# A nanobody against a bacterial HicB-like antitoxin

A methionine on a beta strand marks this site on a bacterial protein with a HicB-like antitoxin domain. The site also takes in a cluster of glutamates and a helix with a partly hydrophobic face.

Target sequence: MHLTIEIEQEEDGRWLTEVPEIPGVMAYGKHREEAILKVQILTLRVLADKLEHGEVPFDVDTLFSVAAMGLN

Starting nanobody: EVQLVESGGGLVQAGGSLRLSCAASGFTLRFSAMGWYRQAPGKQRVVVASIDTFGTQLYPDSVKGRFTISRDNAKNTVYLQMNSLKPEDTAVYYCAKVESKRDETYHWGQGTQVTVSS

The predicted pose of the binder on its target:
């Protein structure tokens, strides 16, 4: 799973970040680092909510490996 | 499907107050940037309040100190408290969900009329 953060500075000096693969995921910061961090936090919260409600649009298996605690 | 339904508009005397409500459905409100816009006859639709998912609020100078945006995530509702109303605040008020600020894509409600008499 590979997500894109688009970033630009608004006319009022605020930094805007968006994750275009997930519509509506956007954040503002006073500087670049804050805006990036906020949109990363929001993305993780949105993905967690989508997983909880069975609405995952992305293959989260690219983030995790399932290791069986096997019965030999 | 995203739906936004505004209510609470009406006629009010100058100096009065109104509270607008925006009932949201079809999305998780707490993860959405939301705003209130207004459009007077013959004018552009302009933002009067916005709130991001982190609670940061923004107001233009024309309403700062008089208008307050808030949200109740449990009720899936966004509010606009309007105090010290002036005749120049007369407009149709729209609730908006921001899909992309860069692409200027929004979901709009149908609007509620606010009329402030002098």
């Amino acid at each position: 799973m590979h997500l894109t953060i688009e970033i630009e500075q608004e006319e009022d000096g605020r930094w805007l970040t968006e994750v275009p693969e997930i519509p509506g995921v956007m954040a503002y910061g006073k500087h670049r680092e804050e805006a990036i961090l906020k949109v990363q936090i929001l993305t993780l919260r949105v993905l967690a909510d989508k997983l909880e409600h069975g609405e995952v649009p992305f293959d989260v298996d690219t983030l995790f490996s399932v290791a069986a605690m096997g019965l030999n | 499907e995203v739906q936004l339904v505004e209510s609470g508009g009406g006629l009010v005397q100058a100096g009065g107050s109104l509270r607008l409500s925006c009932a949201a459905s079809g999305f998780t409100l707490r993860f959405s940037a939301m705003g209130w816009y207004r459009q007077a006859p013959g004018k552009q639709r302009v933002v009067v309040a916005s709130i991001d998912t982190f609670g940061t609020q923004l107001y233009p100078d024309s309403v700062k100190g008089r208008f307050t945006i808030s949200r109740d995530n449990a009720k899936n509702t966004v509010y606009l408290q309007m105090n010290s109303l002036k005749p120049e605040d007369t407009a149709v008020y729209y609730c908006a969900k921001v899909e992309s600020k860069r692409d200027e894509t929004y979901h709009w409600g149908q609007g509620t009329q606010v009329t402030v008499s002098s």

All structures and binding effects described here are computed predictions, with no laboratory measurement behind them. Numbering runs sequentially along each chain and follows no antibody scheme. Each trial mutates the template, the best design so far, and its mutations carry forward only if it comes out ahead.

## The helix face and the neighbouring loop

What do F31L and T56S do to the starting nanobody? They put it far ahead in the prediction, and the variant becomes the template. In CDR1, leucine keeps phenylalanine's contacts with target R45, V46 and D49 but lets go of L42, while CDR2 position 56 loses a faint contact with target K38. Binder T28 now rests against target D49, and binder R30 forms a salt bridge with it. A smaller residue 31 may seat CDR1 better, though the mutations are not separated here.

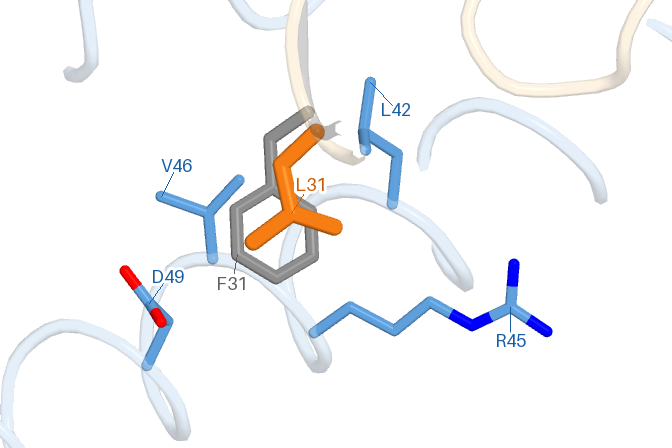
F31L, with the old side chain gray, the new one orange, and target L42, R45, V46 and D49 blue. Each close-up shows one of several predicted models, with close polar atoms joined by dashes; the description keeps to bonds found in a majority of the models.

How do T53I and E99L fare? The pair comes out far behind in the prediction. Isoleucine in CDR2 meets target L42 as threonine does. Leucine in CDR3 keeps the backbone hydrogen bond to target G24 and adds contact with P23 beside it. These contacts do not explain the drop.

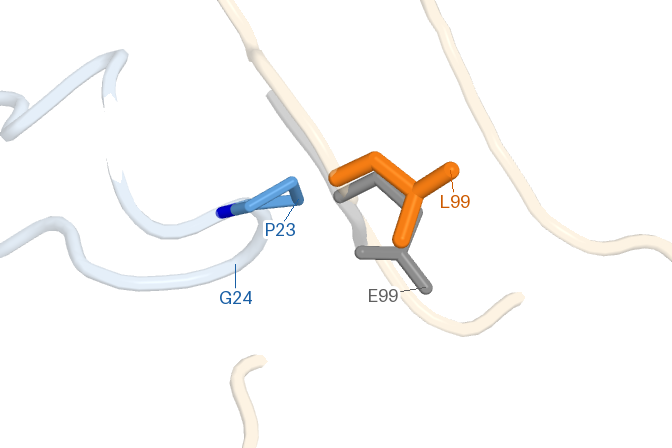
E99L beside target P23 and G24.

What follows from F54Y with E99R? The variant falls far behind, and the prediction cannot place it reliably. In the template, binder F54 lies against target K38, I41 and L42. An added hydroxyl may suit that largely nonpolar patch poorly, but the charge reversal at binder position 99 could also matter.

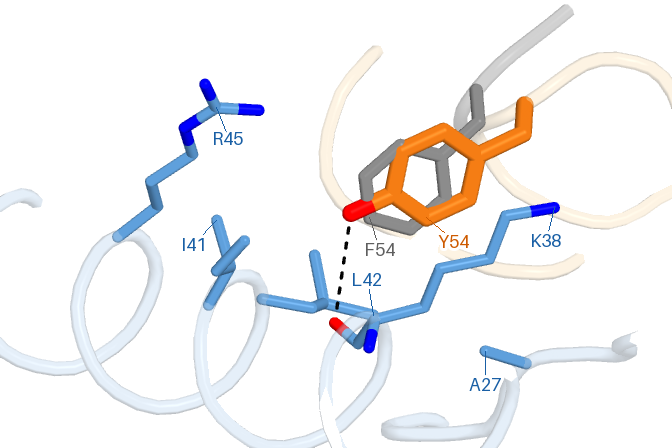
F54Y with target A27, K38, I41, L42 and R45.

## The acidic strands and the helix

Where do K101L and R102N leave the design? It comes out behind in the prediction. In CDR3, leucine retains lysine's contacts with target L16 and M26 and adds Y28. Neutral asparagine gives up arginine's salt bridges to target E6 and E8, a plausible cost, and binder R30 loses its bridge too.

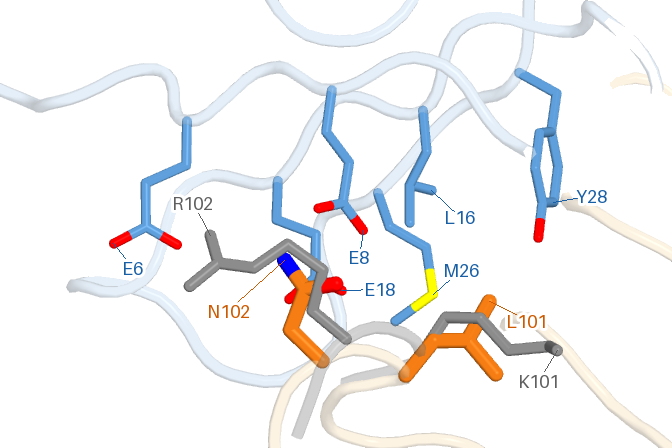
K101L and R102N among target E6, E8, L16, E18, M26 and Y28.

What about L31R with T53Y? The prediction puts this pair far behind. Arginine trades leucine's packing around target V46 for salt bridges with target D49 and E55, while tyrosine reaches target V46 and D49 instead of L42. The nanobody shifts, parting binder T28 from target D49 and binder F54 from target K38. The new polar contacts apparently cannot make up for the original seating.

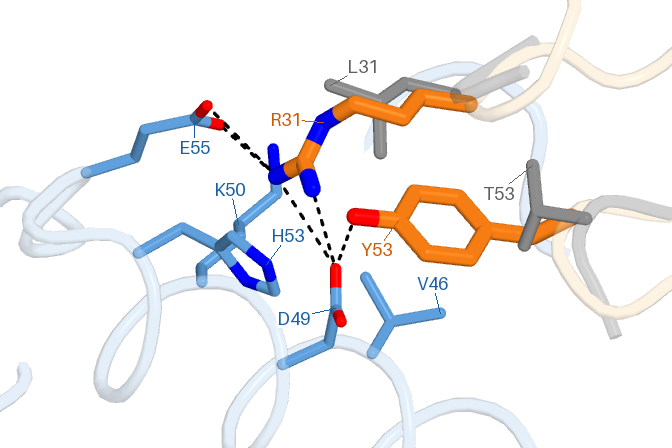
L31R and T53Y near target V46, D49, H53 and E55, with the old binder laid onto the new pose.

How do L31I and S100N compare with the template? They come out behind in the prediction. Isoleucine, branched closer to the backbone than leucine, loses contact with target R45, and binder R30 loses its salt bridge. Asparagine only grazes target E18 and P20, where serine makes a hydrogen bond to E18. Either mutation could be responsible.

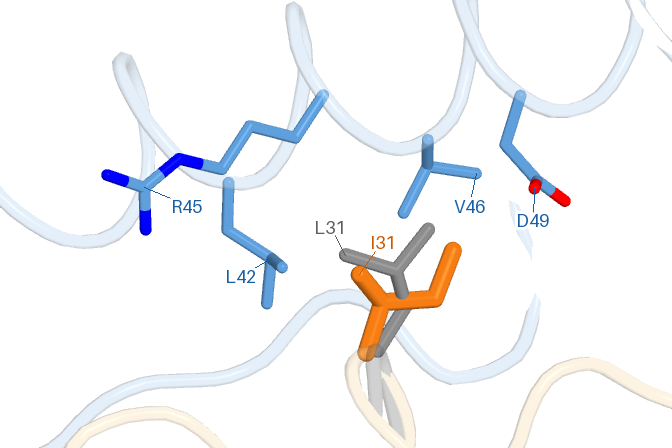
L31I against target L42, R45, V46 and D49.

What happens when L31R accompanies R102K? This variant lands far behind in the prediction, with no dependable binding arrangement. Both designs with arginine in place of the helix-facing leucine fare badly, which casts suspicion on it. Lysine keeps the positive charge at binder position 102, but whether it can serve target E6 and E8 remains unknown.

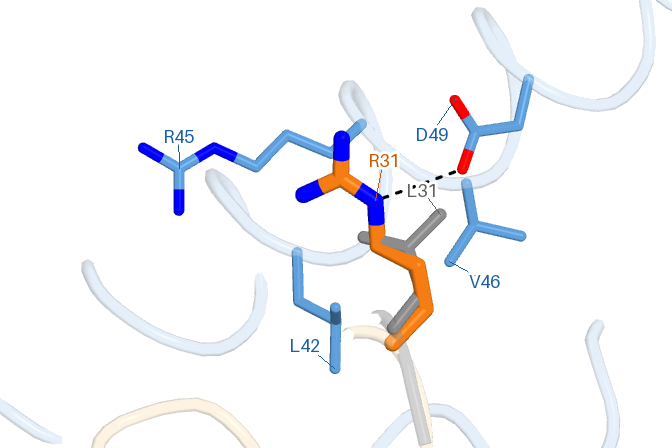
L31R with target L42, R45, V46 and D49.

What is the effect of R30K and E99I? The variant comes out about level in the prediction, so the template stays. Lysine loses arginine's salt bridge to target D49, suggesting that this bridge is dispensable. Isoleucine preserves the backbone hydrogen bond to target G24, which needs no glutamate side chain.

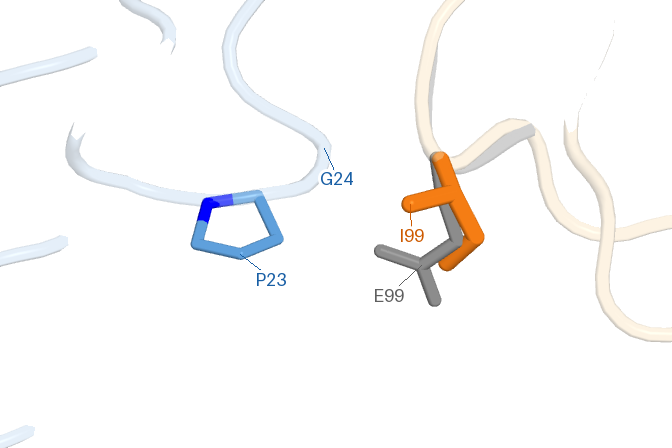
E99I beside target P23 and G24.

How does the design respond to S100D and R102Y? It drops far behind in the prediction. Aspartate replaces serine's hydrogen bond with a negative charge close to target E18. Tyrosine lies against target E8, L16 and E18 but cannot form arginine's salt bridges. Both changes seem ill suited to an acidic surface, despite new contacts between binder D52 and target Y28.

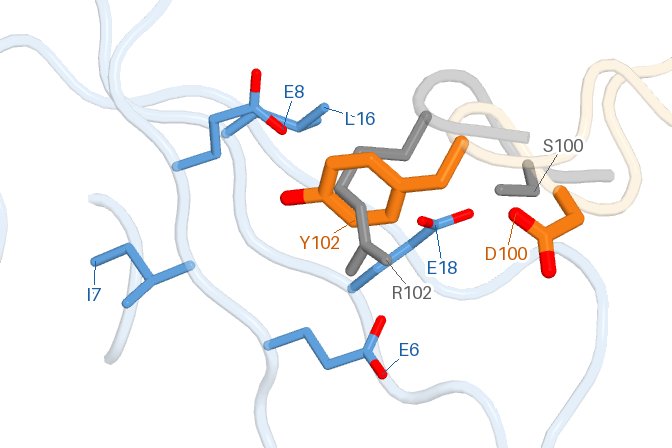
S100D and R102Y among target E6, E8, L16 and E18.

## CDR1 and its surroundings

What comes of L31F with A33Y? The pair comes out behind in the prediction. Phenylalanine regains target L42, and tyrosine adds target Y28 to alanine's contact with M26. However, binder T28 and R30 both let go of target D49, so the extra bulk may unsettle CDR1.

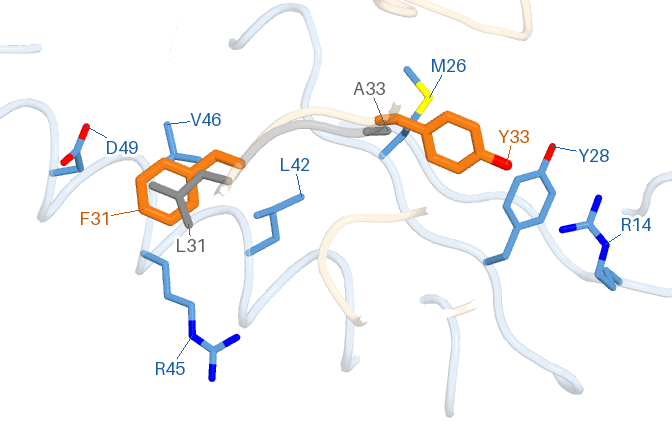
L31F and A33Y with target M26, Y28, L42, R45, V46 and D49.

Where do R30Y and L31E rank? They sit far behind, and the prediction yields no trustworthy placement. Tyrosine cannot form arginine's salt bridge, and glutamate brings a negative charge to a position that faces target V46 and D49 in the template. Repulsion and lost hydrophobic contact are plausible causes.

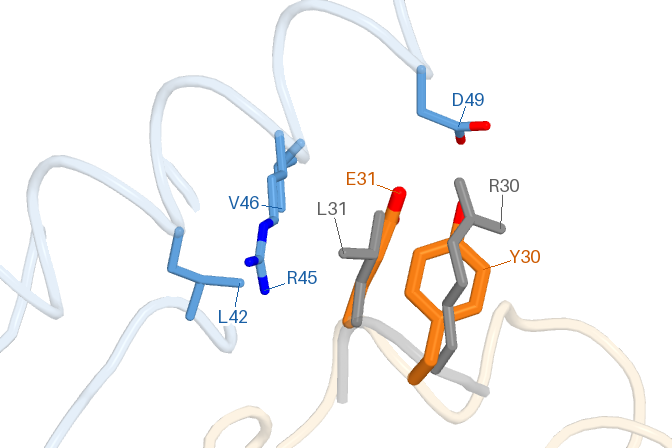
R30Y and L31E with target L42, R45, V46 and D49.

And L31N together with L58D? In the prediction, this variant comes out behind. Asparagine merely brushes target D49, K50 and E55, giving up leucine's fit on the helix, and binder T28 and F54 lose target D49 and K38 respectively. In CDR2, aspartate turns a packing contact with target R14 into a salt bridge, seemingly too little to compensate.

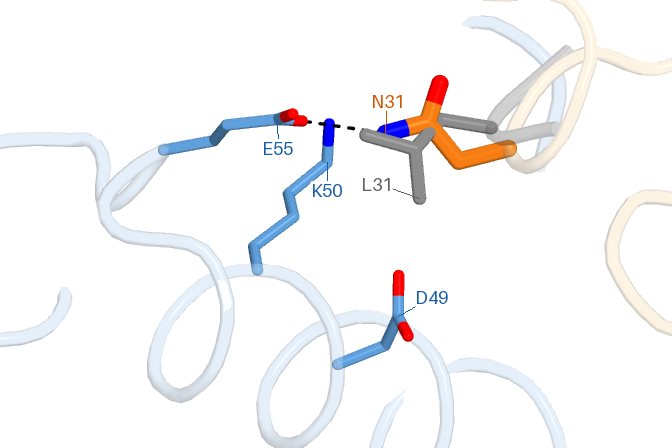
L31N near target D49, K50 and E55, with the old binder laid onto the new pose.

## The loop and strands around the methionine

What do R30K and E99P bring? They leave the design far behind in the prediction, without a reliable docking geometry. Since R30K is tolerated alongside E99I, proline is the likely cause. It restricts the backbone and lacks an amide hydrogen, either of which could disrupt the template's backbone pairing with target G24.

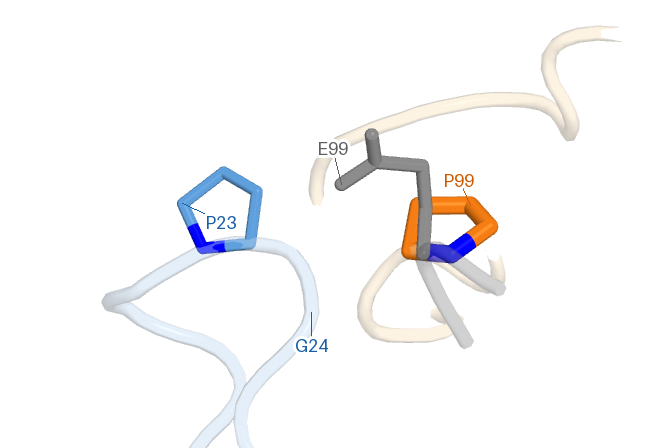
E99P beside target P23 and G24.

How do A33V and L58W compare? The prediction has them roughly even with the template, and neither is kept. Valine touches target M26 as alanine does. Tryptophan maintains leucine's contact with target R14 and adds a hydrogen bond to target D12. Both positions appear to have room for more bulk, without a net reward here.

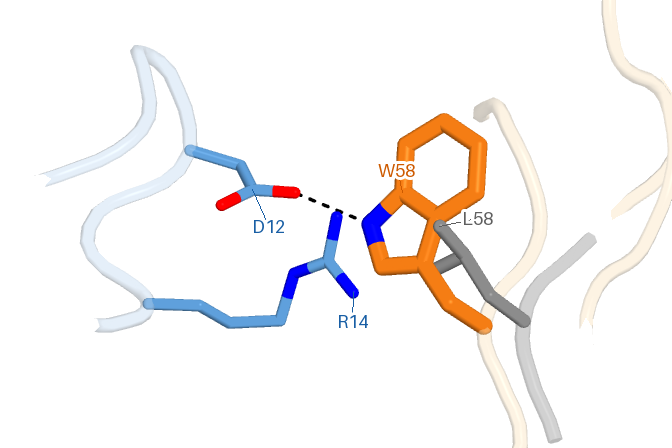
L58W beside target D12 and R14.

What results from K101Y with R102N? The variant comes out behind in the prediction. Tyrosine keeps target L16 and M26 and adds Y28, as leucine does at this position, while asparagine again forfeits the salt bridges to target E6 and E8. The shared loss points toward R102N, although both trials also remove the lysine's charge.

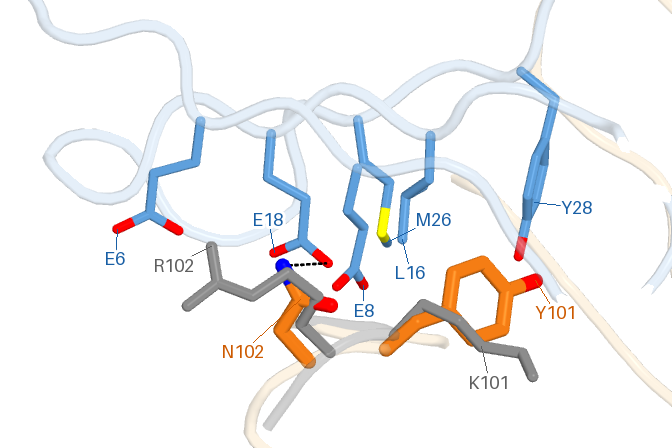
K101Y and R102N among target E6, E8, L16, E18, M26 and Y28.

Where do D52F and V98I place the design? It comes out ahead in the prediction and becomes the template. Aspartate in CDR2 has no stable target contact, whereas phenylalanine lies against target M26 and Y28. Isoleucine in CDR3 keeps valine's contact with that methionine, and binder L58 and K101 now engage target Y28. Fuller hydrophobic cover of this strand may explain the gain, though neither mutation is tested alone.

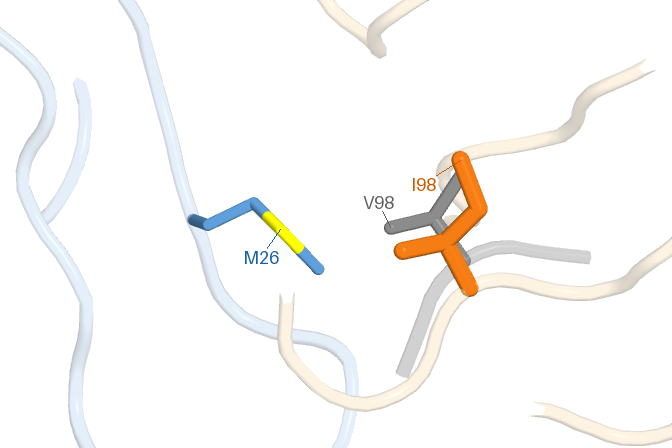
V98I beside target M26.

What happens with E99L and D103R? This pair comes out ahead in the prediction and joins the template. Leucine keeps the contact with target P23 and the backbone pairing with G24, losing glutamate's additional hydrogen bond. Arginine replaces an unengaged aspartate and forms salt bridges with target E6 and E18, while binder K101 and R102 lose their backbone hydrogen bonds to E18. Better charge matching is the likely benefit. E99L is evidently tolerable here, hinting that T53I drives the earlier drop.

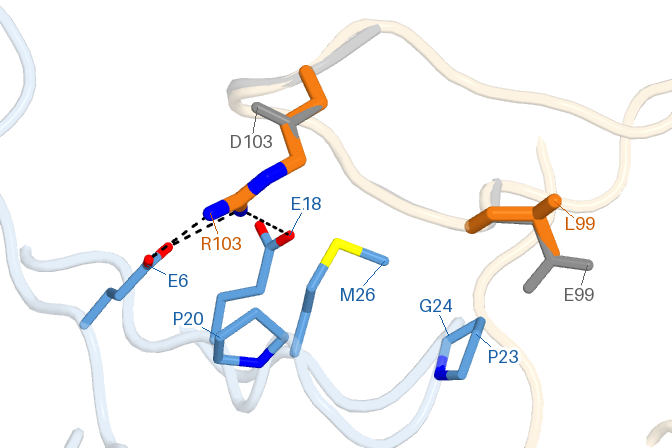
E99L and D103R with target E6, E18, P20, P23, G24 and M26.

## The whole interface

The best design carries F31L, D52F, T56S, V98I, E99L and D103R. It comes out far ahead of the start in the prediction, with a confidently modelled interface.

Final sequence: EVQLVESGGGLVQAGGSLRLSCAASGFTLRLSAMGWYRQAPGKQRVVVASIFTFGSQLYPDSVKGRFTISRDNAKNTVYLQMNSLKPEDTAVYYCAKILSKRRETYHWGQGTQVTVSS

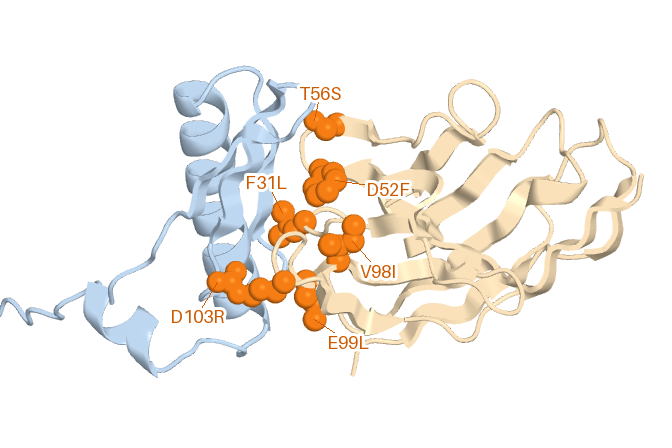
The final complex, with the target pale blue, the binder pale orange and side chains that differ from the start as orange spheres.

Along the target helix, the predictions favor leucine at binder position 31, with T53 and F54 against target L42 and binder T28 hydrogen bonded to target D49. Over target M26 and Y28, they favor hydrophobic cover from binder F52, L58 and I98. At the target's glutamates, they favor a small hydrogen bonding serine at binder position 100, followed by positive K101, R102 and R103. Binder position 99 accepts several side chains, provided its backbone can pair with target G24.

Because the mutations come in pairs, the cautions are inferences. The predictions argue against charged, polar or aromatic residues at binder position 31, larger residues at 53, proline at 99, an acid at 100 and loss of the positive charge at 102.